Substitutions in an antibody Fv against an Aeromicrobium PTS EIIB protein

The target was a PTS EIIB type-2 domain-containing protein, possibly just one domain of it: MNEKLLVVCGTGMGSSMILKMMVDQVVGAQKLPFDVSSDLASGARSSGADVIVAGLDLAPTLTNVPATVIGIKNILDKAEIASALEEYLASKSDGED

The starting Fv was: VH: QVQLQQSGAELVKPGASVKLSCKASGYTFTDDPIYWVKQRPGQGLEWIGEIYPDKGDTNFNEKFKSKATLTVDKSSSTAYMQLSSLTSEDSAVYYCTRGYPMKYWGQGTLVTVSA VL: DIQMTQSPASLSVSVGETVTITCRASENIIKSLAWYQQKQGKSPQLLVYAASKLKDGVPSRFSGSGSGTQYSLKINSLQSEDFGSYYCQHSAELPYTFGGGTKLEIK

The two are predicted to dock like this:
């Protein structure tokens, strides 16, 4: 069952579109088990997401959400994005030991 | 805890087929894909493919796409791999795995193809 | 397919020595690289994921590093239980190919 991943967009729609595109590319190329969508921060709490991905300017502001929040420093860095998503997936299985 | 219990060793003739099983326990079977890996004696590891148990979707290493068929039985939390048209090149230990990236491994099933 | 070239193929070392095993990918794998240990007659076991992150319970004498196409596994102060075979694997795209393995033997 794929994890529900929400990319949270800021007021600058351009950078939010870029982050969504980069996440899609990483998830698609690696076949990571995520269903990816995007929304504004105002929609994050009601989204039903398991994990939220946002830039460092927005991630700290997402404090009352029922999801794991991942901050991305360089939204053009596929290695950073991949490592963060892989760490999330690894941590999900750690409670099964 | 999480366990993947694989079926026992198989001795089969060239040209036959074999169906290997991997029974999962200790987690929700439909949460993660099951991966399959081949290891020939004294050699390295090859990724064969994966199956998503909730919908039965599969992805394969192209090398194995015509060799292996992956299925699941959700009611028994069991994954299966059928290997067809067996040759000596198919003699190997076969593992099932799950978790990211391949955290939990079955004990392996030895398949020996012998005339 | 992304090819993984692992070296050395085998290595004879003594307990207490430091060992480095390398993997080179034929193209950038964006740190999507895992290391596995396989002891004789056993299934492989995950040591490292995402190039440098240790699986819980793995001793801190193990460390992974690298980026782009070059990756390494380092074992400081080798212990008797560390002998066996080591494999890298990328997950940057399908298929998830493995390196050829490194057999670590007692000298």
């Amino acid at each position: 069952m794929n994890e529900k991943l929400l990319v949270v967009c800021g007021t600058g729609m351009g950078s939010s579109m870029i982050l969504k595109m980069m996440v899609d590319q990483v998830v698609g190329a690696q076949k990571l088990p995520f269903d990816v969508s995007s929304d504004l921060a105002s929609g994050a709490r009601s989204s039903g997401a398991d994990v939220i991905v946002a830039g460092l300017d927005l991630a700290p502001t997402l404090t009352n959400v029922p999801a794991t929040v991942i901050g991305i420093k360089n939204i053009l860095d596929k290695a950073e994005i991949a490592s963060a998503l892989e760490e999330y997936l690894a941590s999900k299985s750690d409670g099964e030991d | 805890q999480v366990q993947l219990q694989q079926s026992g060793a198989e001795l089969v003739k060239p040209g036959a087929s074999v169906k290997l099983s991997c029974k999962a326990s200790g987690y929700t079977f439909t949460d993660d894909p099951i991966y399959w890996v081949k290891q020939r004696p004294g050699q390295g590891l090859e990724w064969i493919g994966e199956i998503y148990p909730d919908k039965g979707d599969t992805n394969f290493n192209e090398k194995f796409k015509s060799k292996a068929t992956l299925t699941v039985d959700k009611s028994s939390s069991t994954a299966y791999m059928q290997l067809s048209s067996l040759t000596s090149e198919d003699s190997a230990v076969y593992y099932c795995t799950r978790g990211y990236p391949m955290k939990y491994w079955g004990q392996g099933t030895l398949v020996t193809v012998s005339a | 397919d992304i090819q993984m070239t692992q070296s050395p193929a085998s290595l004879s070392v003594s307990v207490g020595e430091t060992v480095t095993i390398t993997c080179r990918a034929s193209e950038n794998i964006i740190k999507s690289l895992a290391w596995y240990q396989q002891k004789q007659g056993k299934s492989p076991q995950l040591l490292v994921y995402a190039a440098s992150k240790l699986k819980d319970g793995v001793p801190s004498r193990f460390s992974g590093s690298g980026s782009g196409t070059q990756y390494s596994l380092k074992i400081n102060s080798l212990q008797s239980e560390d002998f066996g075979s080591y494999y890298c694997q990328h997950s940057a795209e399908l298929p998830y190919t493995f390196g050829g393995g490194t057999k670590l033997e007692i000298k």

In the starting model, the light chain lay against target Gln30 and Lys31 and a helical stretch from Lys78 to Ala90. The heavy chain reached Met1, the Lys31–Pro33 loop, the later part of that helical stretch and the acidic tail around Glu96 and Asp97. Numbering is sequential along each chain, with no antibody scheme applied.

All structures and binding outcomes here were computed, not measured. Each candidate was compared with the reference, meaning the best design up to that point.

1. In the light-chain S32T variant, predicted recognition of the target was much poorer. Ser32 in CDR-L1 had hydrogen-bonded to target Gln30 and Glu86, whereas the threonine version could not be placed reliably. Threonine keeps the hydroxyl, so its extra methyl may have crowded the site or turned that group away.

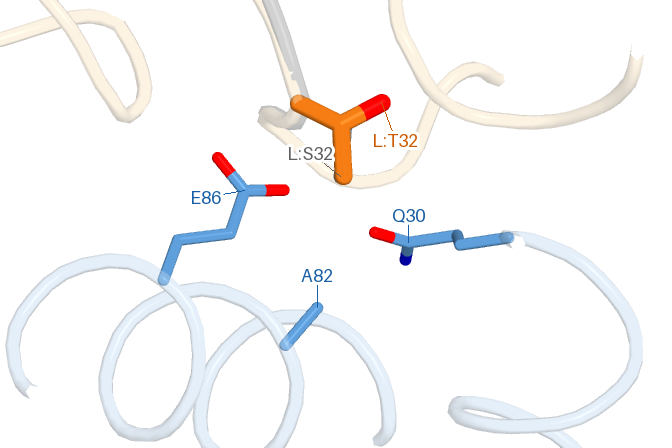
Light-chain S32T is shown near target Gln30, Ala82 and Glu86, with the old side chain gray, the new one orange and target residues blue. In every panel, a dashed line is a polar contact in that particular model; the description keeps to bonds found in a majority of the models.

2. After light-chain I30W, the expected affinity was far lower. Ile30 in CDR-L1 had rested against target Lys78, Ala79 and Ala82, and tryptophan gave no dependable binding geometry. A surface built largely of alanines suits a nonpolar partner, but the indole was probably too bulky.

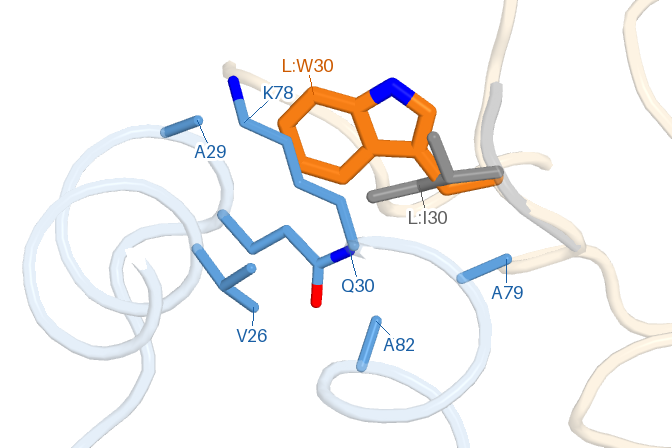
Light-chain I30W is shown with target Gln30, Lys78, Ala79 and Ala82.

3. As a result of heavy-chain Y100N, predicted affinity increased, and this candidate became the reference. Tyr100 in CDR-H3 had hydrogen-bonded to target Glu86 and packed against Glu86, Leu89 and Ala90; asparagine kept only Leu89. However, heavy-chain Asn59 now met target Lys31, heavy-chain Pro101 met Ala90, and light-chain Ala50 met Ser83, although light-chain Ser91 lost its backbone bond to Gln30. The gain may have come from this resettling of the interface.

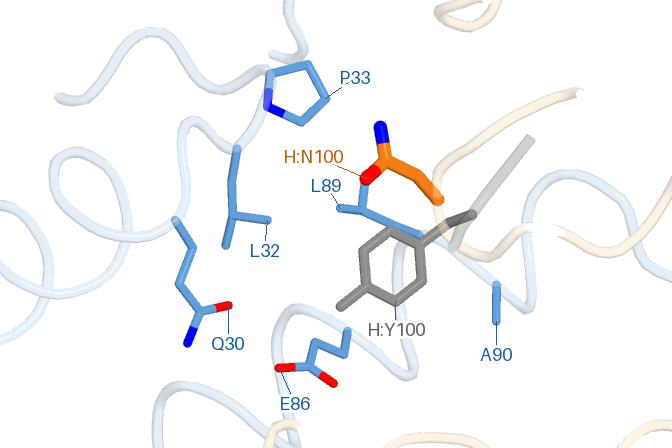
Heavy-chain Y100N is shown with target Glu86, Leu89 and Ala90.

4. With heavy-chain N59G, affinity was predicted to fall sharply. Asn59 in CDR-H2 had just gained its contact with target Lys31, and the glycine variant yielded no trustworthy complex. Losing that packing, or loosening the local backbone, could have been responsible.

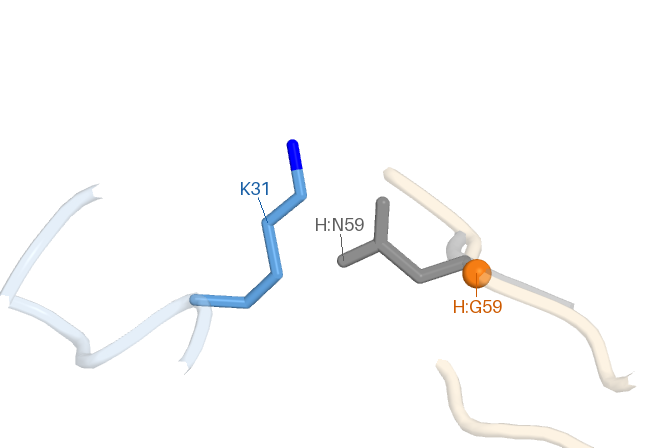
Heavy-chain N59G, overlaid on the earlier design's pose, is shown beside target Lys31.

5. The modelled effect of heavy-chain Y52Q on binding was strongly positive, so it joined Y100N in the reference. Tyr52 in CDR-H2 had hydrogen-bonded to the backbone of target Lys31 and leaned on target Pro33, while glutamine made no persistent contact. The contacts did not explain the gain, though a slimmer side chain may have let the loop sit more comfortably.

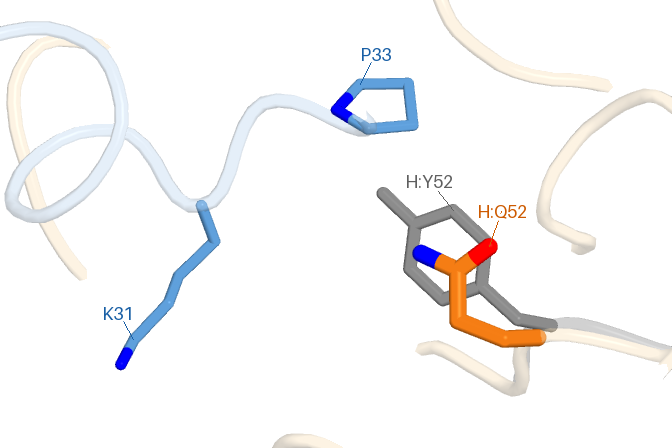
Heavy-chain Y52Q is shown with target Lys31 and Pro33.

6. In the light-chain I30G variant, modelled recognition was much weaker. Glycine only grazed target Ala79, giving up the isoleucine's packing on Lys78 and Ala82, and neighboring light-chain Lys31 also left Ala79. New contacts elsewhere, including heavy-chain Tyr104 with target Glu96, did not compensate. Alongside the tryptophan result, this suggested a need for a medium-sized hydrophobic side chain.

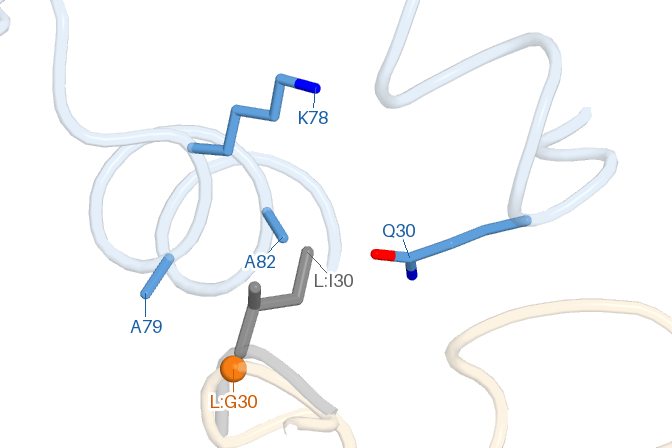
Light-chain I30G is shown with target Lys78, Ala79 and Ala82.

7. After heavy-chain N100M + light-chain A50L, predicted affinity was far lower. Asn100 had touched target Leu89, and Ala50 in CDR-L2 had fitted against target Ser83 and Glu86. The pair left the binding mode uncertain. Leucine may have been too large for that close, polar spot, but neither substitution was tested alone.

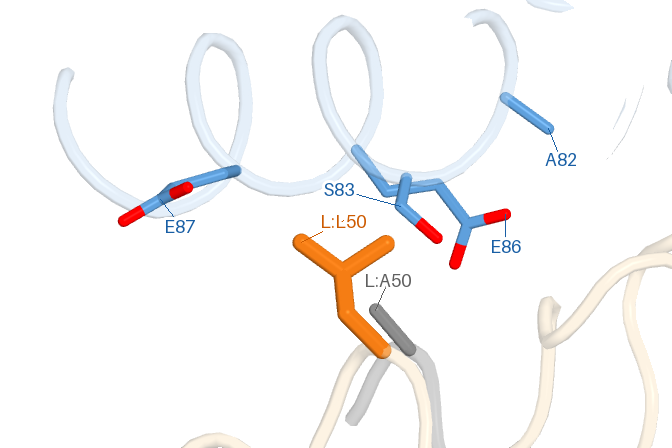
Light-chain A50L, overlaid on the earlier design's pose, is shown with target Ser83, Glu86 and Glu87.

8. As a result of heavy-chain D54E + light-chain S32E, computed affinity dropped steeply. Asp54 in CDR-H2 had packed on target Met1, and Ser32 had bonded to target Gln30 and Glu86. No convincing complex emerged. A glutamate facing Glu86 would plausibly be repelled, though its share of the loss could not be separated from that of D54E.

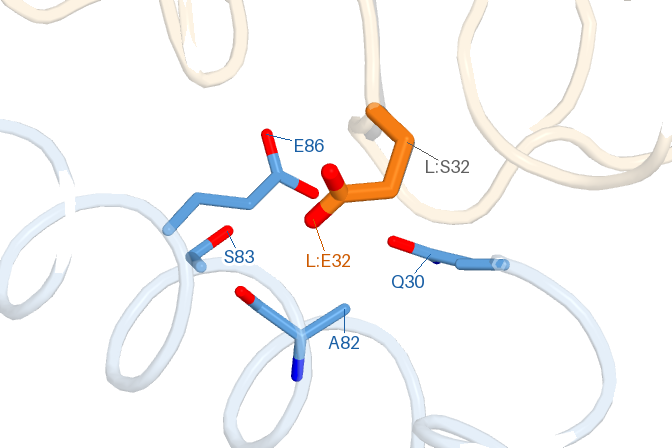
Light-chain S32E, overlaid on the earlier design's pose, is shown with target Gln30 and Glu86.

9. With light-chain K53L, affinity was expected to decrease greatly. Lys53 in CDR-L2 had both packed against target Glu87 and formed a salt bridge with it, and the leucine variant had no well-defined placement. Leucine can mimic lysine's hydrocarbon stem but not its charge, so the charge probably mattered.

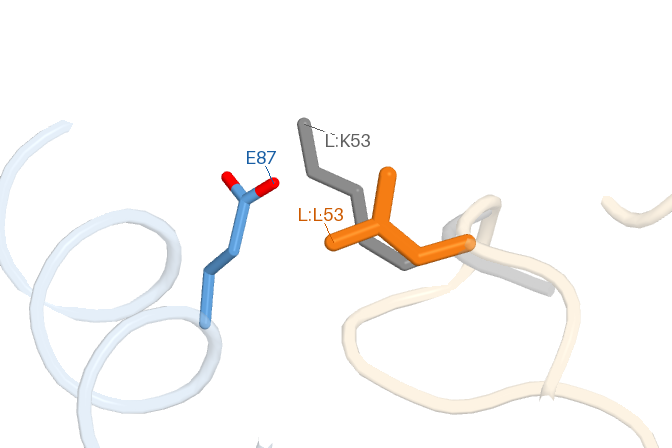
Light-chain K53L, overlaid on the earlier design's pose, is shown beside target Glu87.

10. The predicted effect of heavy-chain D31S + D32Y was strongly negative. In CDR-H1, Asp31 had made a backbone-to-backbone hydrogen bond with target Met1, which serine only brushed. Asp32 had formed a salt bridge with target Lys92; tyrosine replaced this with a hydrogen bond and packing on Ser93. Heavy-chain Val2 and Arg98 also lost target Glu96, and heavy-chain Lys103 lost its hydrogen bond to Ser93. The pair seemed to loosen the hold on the tail, with neither substitution individually to blame on this evidence.

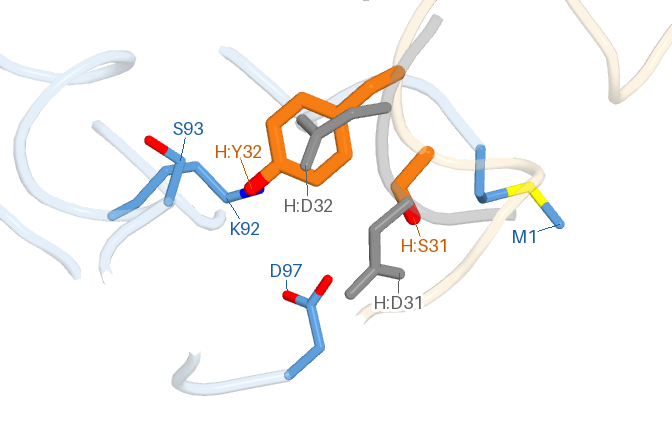
Heavy-chain D31S + D32Y is shown with target Met1, Lys92, Ser93 and Asp97.

11. In the light-chain S91N variant, computed recognition was much poorer. Ser91 in CDR-L3 had been only in marginal contact with target Gln30 and Glu86, and asparagine bonded to both, using its backbone for Gln30. Heavy-chain Lys103 gained a salt bridge to target Asp97 but lost the Ala90 backbone, while heavy-chain Asn59 and Asn100 left target Lys31 and Leu89. The local bonds may have come at the expense of the wider fit.

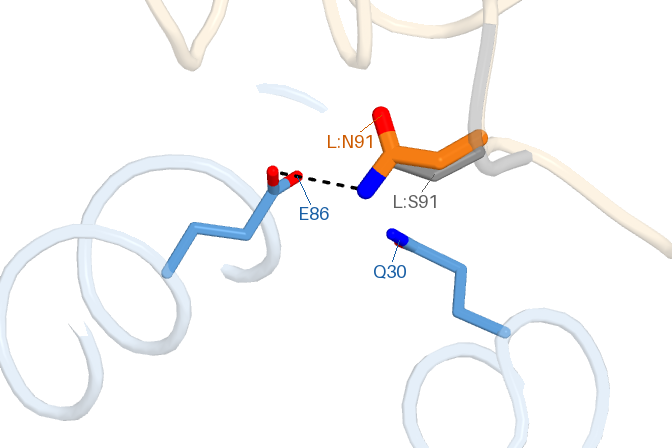
Light-chain S91N is shown with target Gln30 and Glu86.

12. After light-chain S32H, the modelled affinity was far lower. Histidine can hydrogen-bond, but in place of serine's links to target Gln30 and Glu86 it gave no reliable docking arrangement. Like threonine and glutamate, it is larger than serine, which pointed to a lack of room.

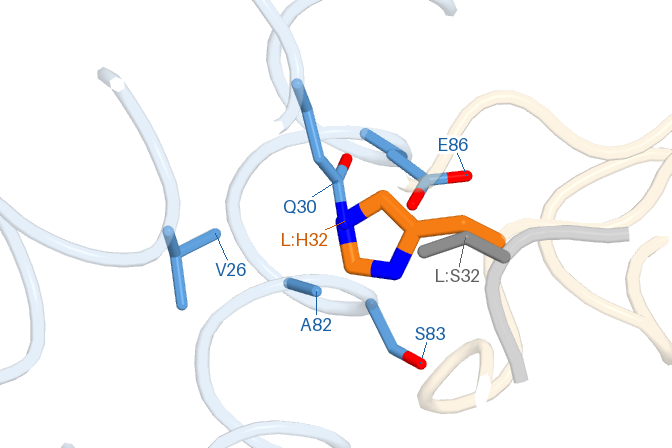
Light-chain S32H, overlaid on the earlier design's pose, is shown with target Gln30, Ala82 and Glu86.

13. As a result of heavy-chain Y104G, predicted affinity decreased sharply. Tyr104 in CDR-H3 had packed on target Asp97 and hydrogen-bonded to it; glycine held no lasting contact. Adjacent Lys103 lost its bonds to target Ala90 and Ser93, and heavy-chain Asn59 left target Lys31. The tyrosine likely both held the tail and steadied its own loop.

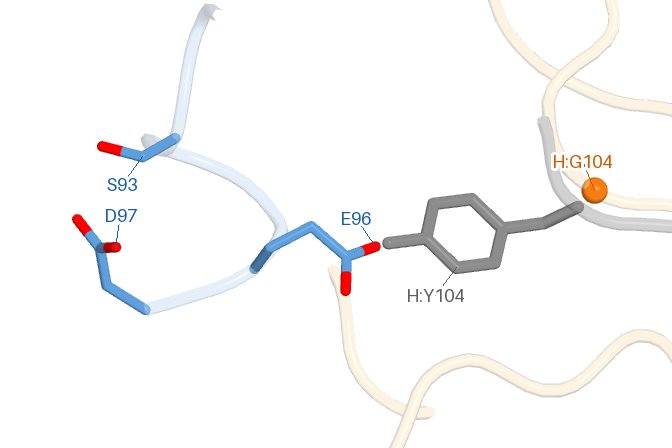
Heavy-chain Y104G is shown with target Ser93, Glu96 and Asp97.

14. With light-chain S91R, affinity was expected to stay about level, and the reference was kept. Arginine turned serine's faint contact with target Gln30 into a backbone hydrogen bond but made no salt bridge with Glu86. Heavy-chain Lys103 and Tyr104 gained bonds to target Ser93 and Glu96, while contacts with Lys31, Glu86 and Ala90 were lost elsewhere. These shifts may have cancelled, but they did not clearly explain why arginine fared better than asparagine.

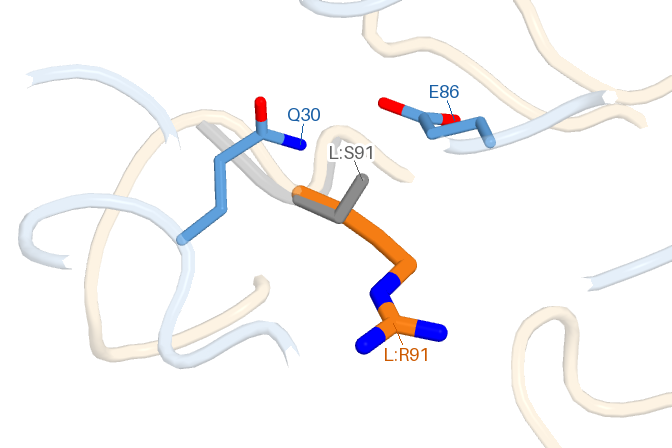
Light-chain S91R is shown with target Gln30 and Glu86.

15. The computed effect of heavy-chain N100Y + light-chain Y96R was positive, making this the new reference. The restored Tyr100 traded asparagine's contact with target Leu89 for packing on Leu32 and Glu86 and a hydrogen bond to Glu86. Arg96 in CDR-L3 kept the old tyrosine's bond to the target Gln30 backbone. Heavy-chain Gln52 now bonded to target Asn2 and heavy-chain Tyr104 engaged Ser93, though light-chain Ala50 left Glu86. Neither substitution could be credited alone, and since removing Tyr100 had helped earlier, its value probably depended on its surroundings.

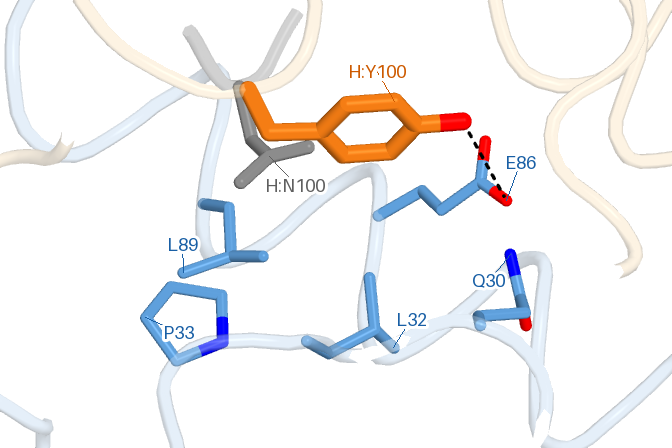
Heavy-chain N100Y is shown with target Leu32, Glu86 and Leu89.

16. In the light-chain Y49I variant, predicted recognition was essentially intact, and the reference stood. Framework Tyr49 had covered target Glu86, Glu87 and Ala90, whereas isoleucine reached only Glu87. The salt bridge from light-chain Lys53 and the packing of heavy-chain Tyr104 on target Ser93 also disappeared. The contacts did not explain this tolerance, but it cautioned against treating that salt bridge as indispensable.

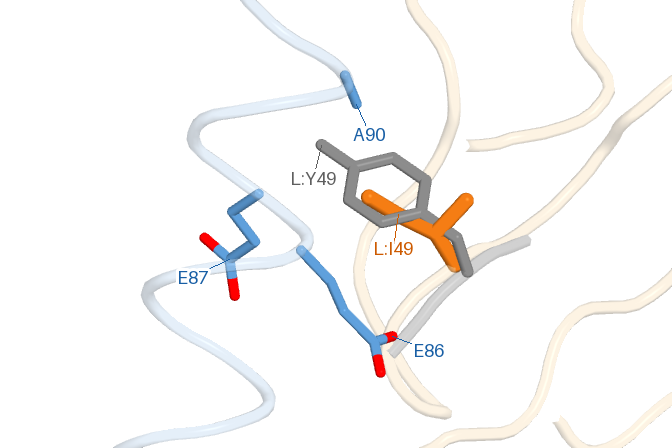
Light-chain Y49I is shown with target Glu86, Glu87 and Ala90.

The best design was candidate 15, which differed from the start by heavy-chain Y52Q + light-chain Y96R. Its interface was modelled with confidence, and its predicted binding was far better than the start's.

Its sequence was: VH: QVQLQQSGAELVKPGASVKLSCKASGYTFTDDPIYWVKQRPGQGLEWIGEIQPDKGDTNFNEKFKSKATLTVDKSSSTAYMQLSSLTSEDSAVYYCTRGYPMKYWGQGTLVTVSA VL: DIQMTQSPASLSVSVGETVTITCRASENIIKSLAWYQQKQGKSPQLLVYAASKLKDGVPSRFSGSGSGTQYSLKINSLQSEDFGSYYCQHSAELPRTFGGGTKLEIK

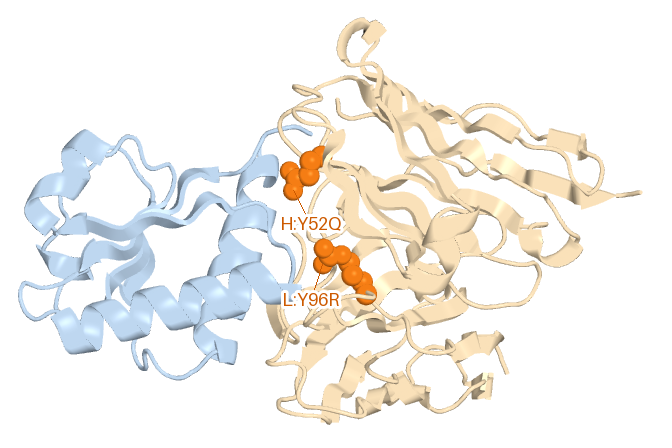
The whole final complex is shown with the target pale blue, the binder pale orange and the side chains that differ from the start as orange spheres.

On the light chain, the predictions favored a medium-sized hydrophobe at position 30 against target Lys78, Ala79 and Ala82, a small serine at 32 for Gln30 and Glu86, and lysine at 53 facing Glu87. Position 49 accepted isoleucine, and 91 accepted arginine but not asparagine.

On the heavy chain, they favored glutamine over tyrosine at 52, asparagine at 59 against target Lys31, and tyrosine at 104 against Ser93 and Asp97. In the best model, heavy-chain Arg98 and Lys103 paired with the target's Glu96 and Asp94, and heavy-chain Asp32 with Lys92. Heavy-chain Tyr100 and light-chain Arg96 were favored as a pair once Gln52 was present.

The substitutions to avoid, going by these models, were anything larger than serine at light-chain 32, tryptophan at light-chain 30, leucine at light-chain 53, and glycine in place of a side chain that packed on the target.